Side-chain changes in a minibinder against a Bacillota MPN domain

A binder at this site has to cover a greasy patch of helical surface while accommodating the charged side chains around it. The target is an MPN domain-containing protein from Bacillota, possibly one domain of a longer chain, and the binder is an 89-residue helical miniprotein. All structures and outcomes here are computed, and none has been tested at the bench.

Target sequence: MSLFRKSHLQVIKDTGVYLSVNNKVSRPQDIIDMVSALFPEINYGVEERFIVLFLDTKNTYLNGEVISIGSLNASIVHPREVFKRALLYNSASIVCVHNHPSGVTTPSKEDDSITQRLDEAGRLLGIPVIDHIIVGDNNYYSFKEDNKL

Starting binder sequence: DIEEIKERIKNLKKRRKNVEKGMKKFKREMAIFKANGEVDDDDEKEAKKILEKYEMAIMMFDVAIEVYKLLLKEKIEEEKEEEEEKKNQ

Folding the sequences together gives this model.
Amino acid sequence: MSLFRKSHLQVIKDTGVYLSVNNKVSRPQDIIDMVSALFPEINYGVEERFIVLFLDTKNTYLNGEVISIGSLNASIVHPREVFKRALLYNSASIVCVHNHPSGVTTPSKEDDSITQRLDEAGRLLGIPVIDHIIVGDNNYYSFKEDNKL
Amino acid sequence: DIEEIKERIKNLKKRRKNVEKGMKKFKREMAIFKANGEVDDDDEKEAKKILEKYEMAIMMFDVAIEVYKLLLKEKIEEEKEEEEEKKNQ
């Protein structure tokens, strides 16, 4: 109860939405469809958004949160904050998604670093990062498909 | 339940303690090699990376312990409230 009394954390549970998209993650397209419906700004925003989807043991969506808006770096996307939420939501795994406003989906050096740090933290807690998706202009990059996760 | 959460905290504390022991051992070994002149700049960079992994592990276990302690406190209060409600029936 009191763990969710931080007002900005609790707002997410109050803003539930009804969606027609698949709530189970099995492919990168499932993630893209879900994020496009839940966080449409990722498709047309001028700023980078880093989003985390929290999943149960059946890869079913539990919750989603925008972790960062603006330029990505390790100090803004911190494993401690991501996995504190994962633990509070009783997550079995997580998926990361962010956009490149340029439309180019090639990961930056910072994207690789953030992904590696989250992967290491997740393995320590038994809450793996299943994938990290970069969304661009009608295109995506998947760290899992590129064997980096 | 309360006992399961307590067990998770206990296991996390044990894992944290083991990581601290490993980090202290690594620091002592590096100090010996450095005192013997057996550490170059590349060794220092690699040692820093290893220490950062130890520090991340400690931080992540501390976060998990913090969260489970809060969940434990909340669960105890819930059981007290349920016991009071039963007494009032």
């Amino acid at each position: 109860m009191s763990l969710f009394r931080k007002s900005h954390l609790q707002v997410i549970k109050d803003t539930g939405v009804y969606l027609s998209v698949n709530n189970k993650v099995s492919r990168p397209q499932d993630i893209i469809d879900m994020v496009s419906a839940l966080f449409p700004e990722i498709n047309y925003g001028v700023e980078e958004r880093f989003i985390v989807l929290f999943l149960d043991t059946k890869n079913t969506y539990l919750n989603g949160e925008v972790i960062s808006i603006g330029s990505l770096n390790a100090s803004i996307v911190h494993p401690r904050e991501v996995f504190k939420r994962a633990l509070l939501y009783n997550s079995a795994s997580i998926v990361c998604v962010h956009n490149h406003p340029s439309g180019v989906t090639t990961p930056s050096k910072e994207d690789d670093s953030i992904t590696q740090r989250l992967d290491e933290a997740g393995r320590l807690l038994g809450i793996p990062v299943i994938d990290h998706i970069i969304v661009g202009d009608n295109n995506y990059y998947s760290f899992k498909e590129d064997n980096k996760l | 339940d309360i006992e399961e959460i307590k067990e998770r905290i206990k296991n996390l504390k044990k894992r944290r303690k083991n990581v601290e022991k490993g980090m202290k051992k690594f620091k002592r070994e590096m100090a010996i090699f450095k005192a013997n002149g057996e550490v170059d700049d590349d060794d220092e960079k690699e040692a820093k990376k290893i220490l950062e992994k130890y520090e991340m592990a400690i931080m992540m276990f501390d976060v998990a312990i913090e969260v489970y302690k809060l969940l434990l406190k909340e669960k105890i209060e819930e059981e007290k409230e349920e016991e009071e409600e039963k007494k009032n029936q």

The target's P79, F83, L87, L88, A121, L124 and L125 form the nonpolar surface, with R80, K84, R117, E120 and the loop residue H78 alongside. The starting design meets it mainly with helix 2. Binder M60 lies against P79, F83, A121, L124 and L125, while A57, M59, V63, V67 and Y68 extend the packing and K53 forms a salt bridge with E120. From helix 1, binder R15 hydrogen-bonds to the backbone of L124. Each variant is made from, and compared with, the best design so far, called the parent.

The combination of F61M, V63N and E74S in helix 2 is predicted to be strongly unfavorable. In the parent, V63 packs against the target's R80 and K84, F61 grazes L124 and L125, and E74 grazes M1 and S2. The variant has no reliable placement on the target. Asparagine may be a poor partner for the hydrocarbon stems of R80 and K84, but the three changes cannot be separated.

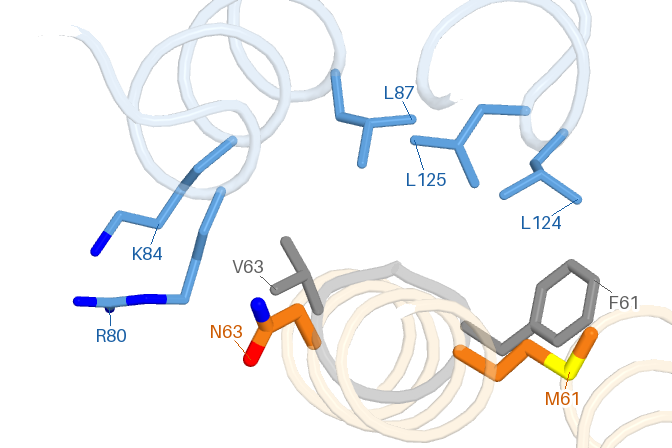
V63N and F61M laid onto the parent's pose near target R80, K84, L124 and L125, with old side chains in gray, new ones in orange and target residues in blue. Each close-up shows one of several predicted models, with close polar atoms joined by dashes; some don't hold up in repeat predictions, and the text doesn't count them.

With F61M, L71Y and E74D in place, the modelled target is engaged far worse than by the parent. These helix 2 positions contribute little contact, since F61 and E74 only brush the target and L71 makes no lasting contact. Even so, no dependable pose emerges, and the parent's contacts do not explain why.

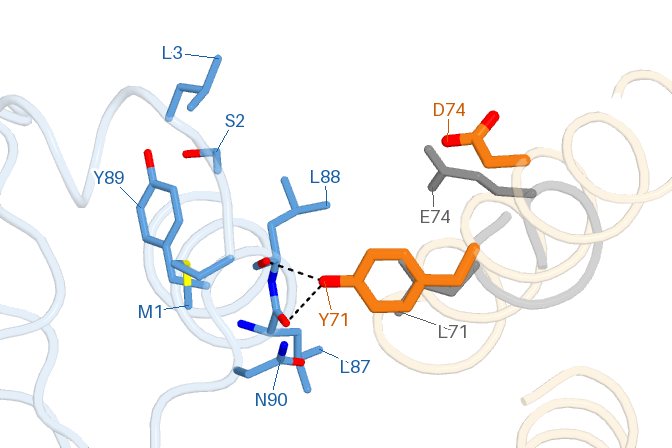
L71Y and E74D with target M1, S2, L87 and L88.

The K53Y, V67A, Y68R variant is predicted to bind far more weakly than the parent. These helix 2 changes remove the charge that pairs with target E120, shrink the side chain resting on K84, L87 and L88, and replace the ring on L87 with a charged group. Any of them could account for the lack of a settled pose.

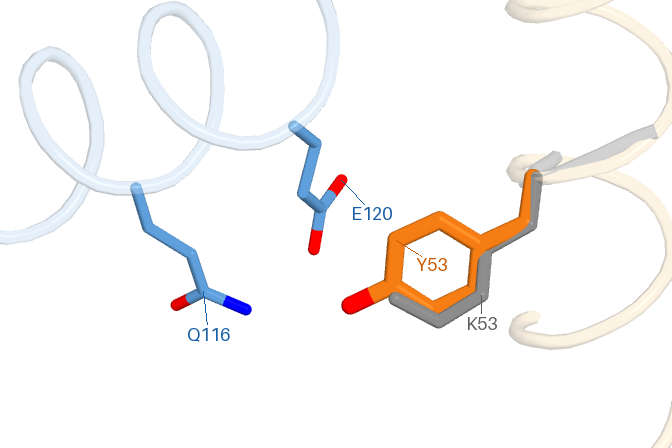
K53Y laid onto the parent's pose beside target Q116 and E120.

Combining R15W in helix 1 with F61I and V63Y in helix 2 is computed to be highly unfavorable. Tryptophan replaces the arginine bonded to the target's L124 backbone, isoleucine replaces a marginal ring, and tyrosine puts a large ring where valine fits against R80 and K84. Crowding is plausible, but the complex is too uncertain to show it.

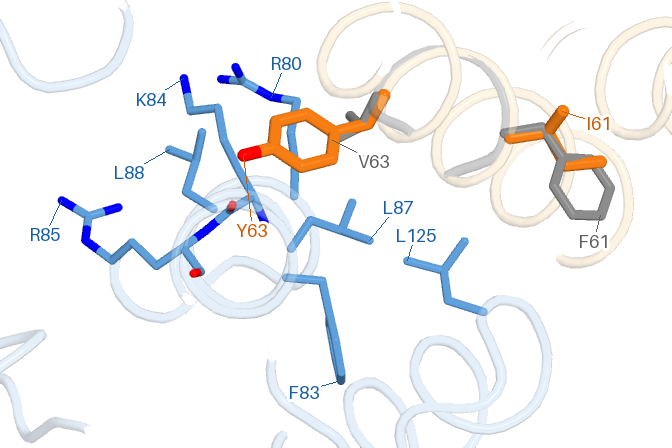
V63Y and F61I laid onto the parent's pose near target R80, K84, L87 and L125.

With F61N alone, predicted engagement of the target is about as good as the parent's. The asparagine gives up the light touch on L124 and L125, and the binder's R15 hydrogen bond also disappears. Meanwhile, binder M56 picks up target P79 and binder E66 forms a salt bridge with K84. The ring at 61 appears dispensable, although these gains may offset its loss.

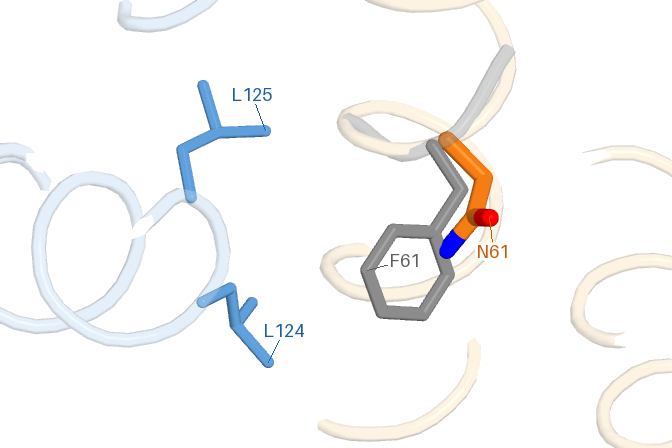
F61N with target L124 and L125.

For M60I, V63I and Y68W together, the prediction is much weaker binding. All three helix 2 positions stay largely nonpolar, yet no trustworthy pose remains. Isoleucine is shorter and stiffer than methionine and may not reach from P79 across to L125, while the other two changes add bulk against R80, K84 and L87. Shape may therefore matter as well as hydrophobicity.

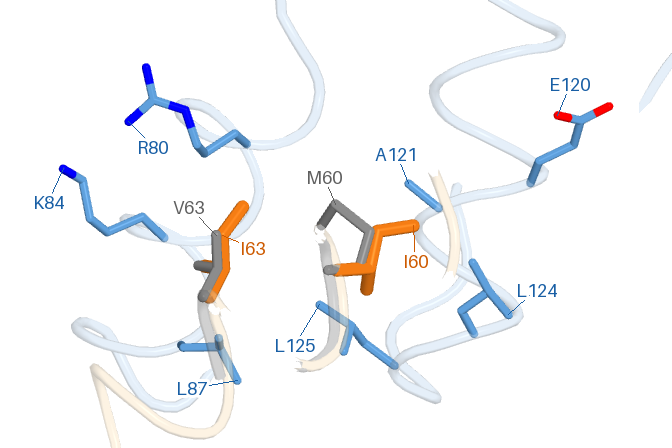
M60I and V63I laid onto the parent's pose near target R80, K84, A121, L124 and L125.

A64R in helix 2 is predicted to be very unfavorable. The alanine only skims the target's L87 and L125, whereas the arginine packs against L125, and binder E66 gains a salt bridge with K84. However, binder M60 loses F83, A57 loses L124 and R15 loses its hydrogen bond. A long, charged side chain here probably disturbs the close fit of its neighbors.

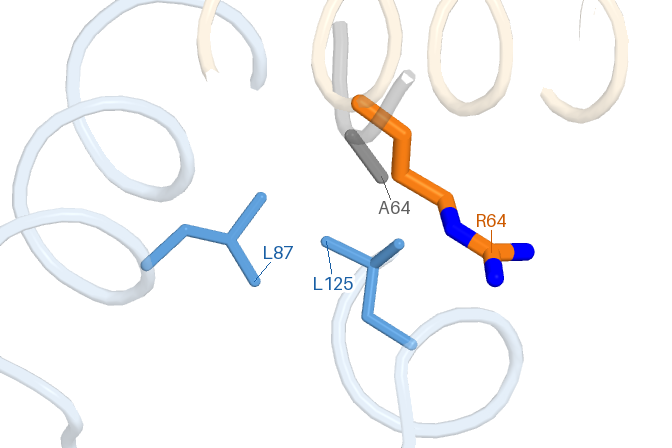
A64R with target L87 and L125.

With L71M in place, the target is expected to be engaged about as well as by the parent. The leucine, in helix 2, has no persistent contact, while the longer methionine reaches target L88. This extra packing at the rim of the patch brings no clear benefit.

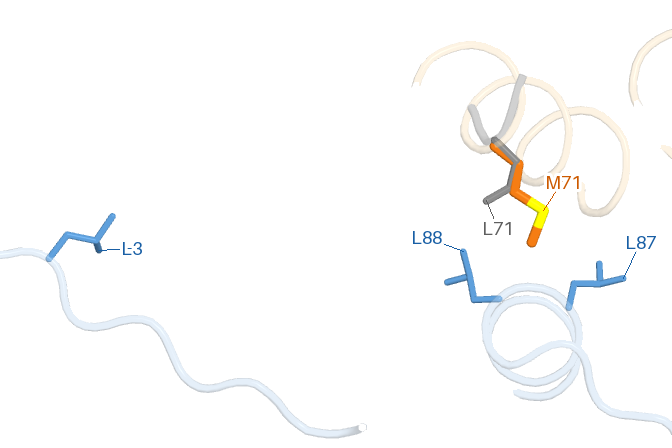
L71M with target L3, L87 and L88.

The V67I variant and the parent are predicted to bind about equally. Isoleucine keeps the valine's contacts with target K84, L87 and L88. This part of the interface seems to have room for one more carbon, without rewarding it.

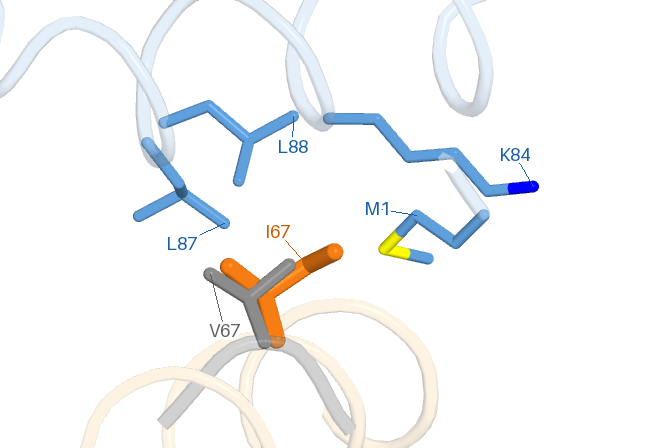
V67I with target K84, L87 and L88.

Introducing M59Y, L71Y and E74Y along helix 2 is modelled as sharply unfavorable, and the binder's position becomes uncertain. Of the original residues, only M59 packs firmly, against target H78 and R80. A rigid ring may fit there less easily than methionine, but L71Y also appeared in an earlier, much weaker variant, so the cause is unresolved.

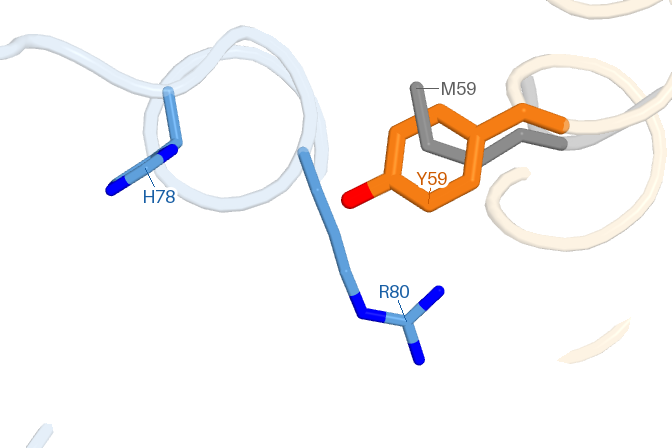
M59Y with target H78 and R80.

With M59Q in place, computed engagement roughly matches the parent's. Glutamine keeps the packing on target R80 and lets go of H78. It resembles methionine in length and flexibility, and its amide is presumably tolerated because this edge of the site is polar.

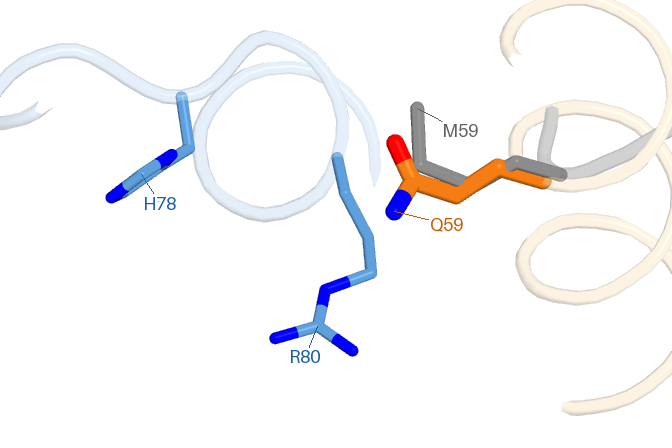
M59Q with target H78 and R80.

The V67E variant is expected to bind far more weakly than the parent. The valine's packing on target K84, L87 and L88 gives way to no reliable pose at all. Glutamate could in principle pair with K84, but placing its charge against two leucines probably costs more than that would return. Together with V67I, this points to a need for nonpolar character at 67.

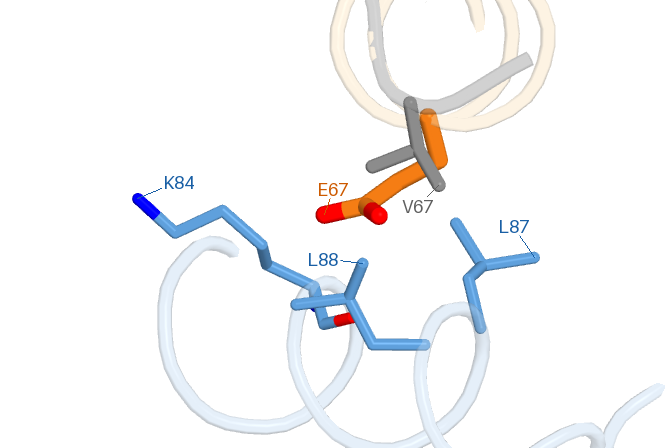
V67E laid onto the parent's pose among target K84, L87 and L88.

The helix 2 set K53G, F61W and E74V is predicted to be unfavorable. Glycine loses the salt bridge to target E120, tryptophan merely grazes L124, and valine makes no lasting contact. The binder's R15 hydrogen bond goes too. The missing charge pair and glycine's poor helix propensity are reasonable suspects, though neither is tested alone.

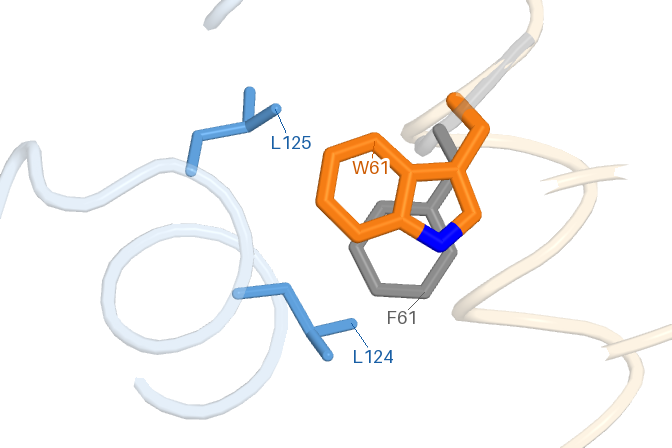
F61W with target L124 and L125.

With F33K in helix 1, the target is predicted to be engaged better than by the parent. Neither side chain makes steady contact with the target, so the contacts do not explain the gain. Lysine may suit this part of the binder's own surface better than an aromatic ring. F33K is carried forward, and this variant becomes the parent.

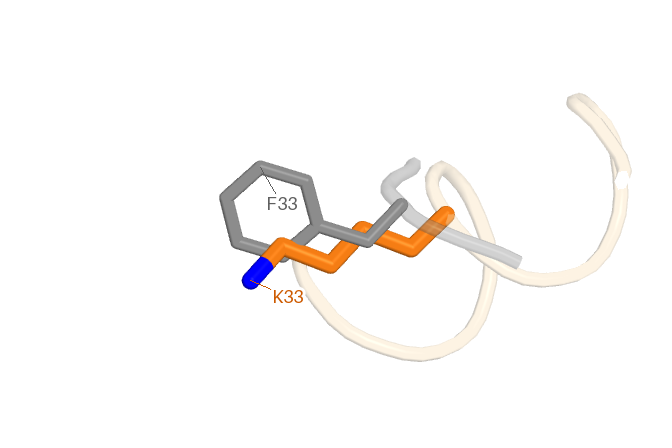
F33K, with no target residue close enough to be drawn.

Against this new parent, the R15M variant has much weaker predicted binding. Methionine packs on target I127 but cannot donate the hydrogen bond to the L124 backbone. Binder M59 also loses H78 and R80, and Y68 loses L87. Since F61N lost the same hydrogen bond without penalty, the cost more likely reflects this wider loosening than that bond alone.

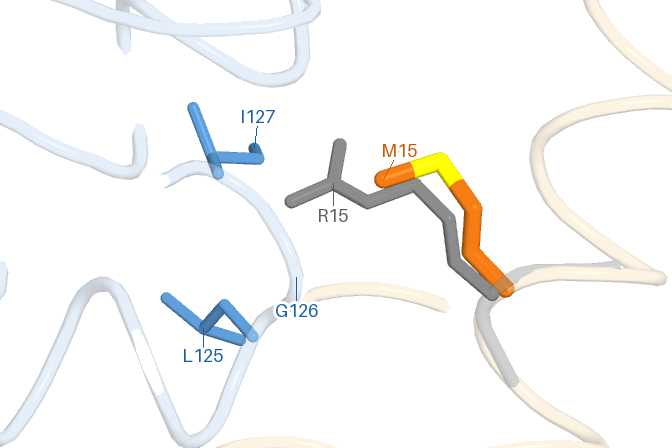
R15M near target L125, G126 and I127, with the old binder laid onto the new pose.

V63Q is computed to be strongly unfavorable. Where valine packs on target R80 and K84, glutamine only brushes K84, and the binder shifts. Binder R15 moves its hydrogen bond from the L124 backbone to that of L125, R8 meets N90 and Y54 meets L124, while M59 loses H78 and M60 loses P79. A compact nonpolar residue at 63 seems to hold the helix in register, consistent with the earlier variants carrying asparagine, tyrosine or the slightly larger isoleucine.

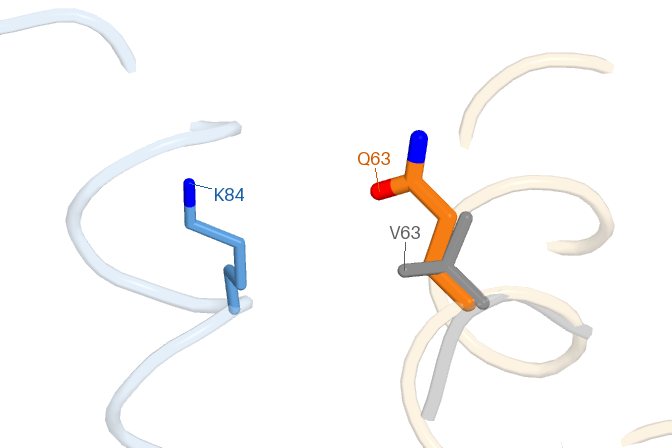
V63Q beside target K84, with the old binder laid onto the new pose.

With V19A in helix 1 and M56L and L70I in helix 2, modelled engagement is better than the parent's. Positions 19 and 70 have no steady target contact before or after. At 56, methionine lies on target P79 and R117, whereas leucine settles against E120, A121 and L124, and binder M60 releases L124. Leucine may fit that helical face more snugly, but its share of the gain is not isolated. All three changes are carried into the new parent.

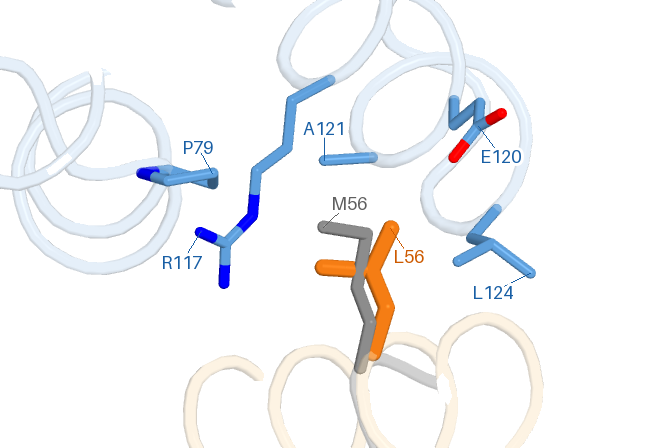
M56L with target P79, R117, E120, A121 and L124.

The variant with R8K in helix 1 and I58V and E78I in helix 2 is predicted to bind about as well as the parent. None of these binder positions holds a contact with the target in either form. Binder M60 regains target L124 without evident benefit, and the changes are not kept.

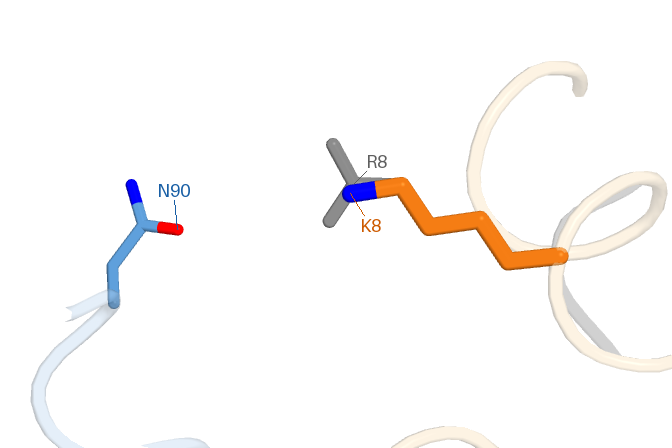
R8K with target N90.

The helix 2 combination L56Q, A57I and Y68V is predicted to be heavily unfavorable, leaving no dependable pose. It puts an amide where leucine meets target E120, A121 and L124, adds bulk where alanine lies against L124, and removes the ring that covers L87. Each could spoil the packing, and their effects cannot be told apart.

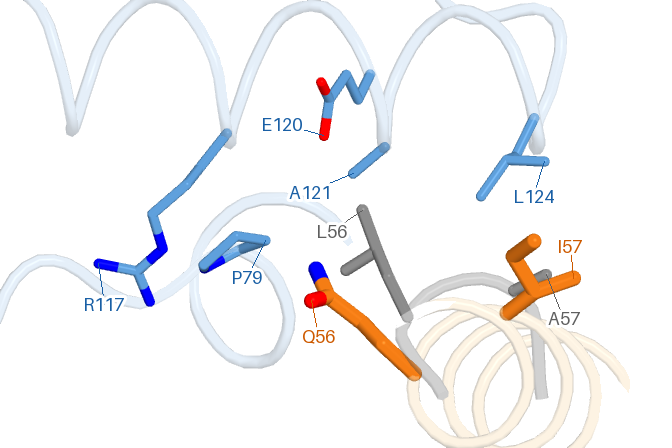
L56Q and A57I near target E120, A121 and L124.

The best design overall carries V19A, F33K, M56L and L70I. Its predicted binding is far better than that of the starting design, and its interface is modelled with confidence.

Final binder sequence: DIEEIKERIKNLKKRRKNAEKGMKKFKREMAIKKANGEVDDDDEKEAKKILEKYELAIMMFDVAIEVYKILLKEKIEEEKEEEEEKKNQ

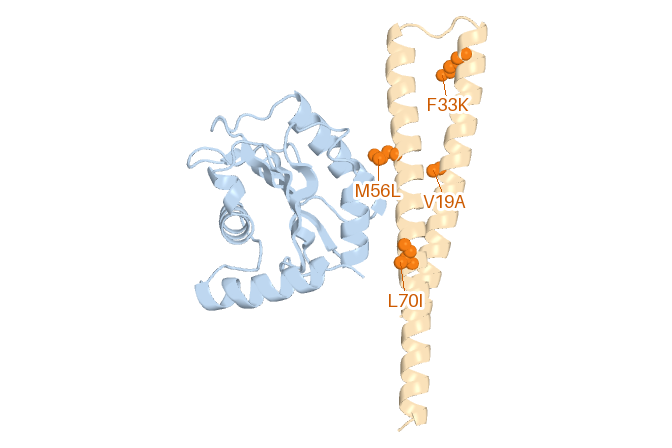
The final complex, with the target in pale blue, the binder in pale orange and side chains that differ from the start as orange spheres.

For this target, the predictions favor a closely fitted, mostly nonpolar face on binder helix 2. M60 lies at its center, on target P79, F83, A121 and L125, with L56 and A57 against L124 and Y68 on L87, although these positions were changed only in combinations. Single changes give firmer guidance: valine at 63 against R80 and K84, a small residue at 64, and valine or isoleucine at 67 against K84, L87 and L88. At the border, the predictions favor arginine at 15 beside the L124 backbone and, less certainly, lysine at 53 opposite E120.

There is more latitude at 59, which accepts glutamine, at 61, which accepts asparagine, and at 71, which accepts methionine. Away from the interface, lysine is preferred to phenylalanine at 33. The changes the predictions argue against are a longer polar side chain at 63, a bulky charged one at 64, an acid at 67, and any new contact gained at the expense of the central packing.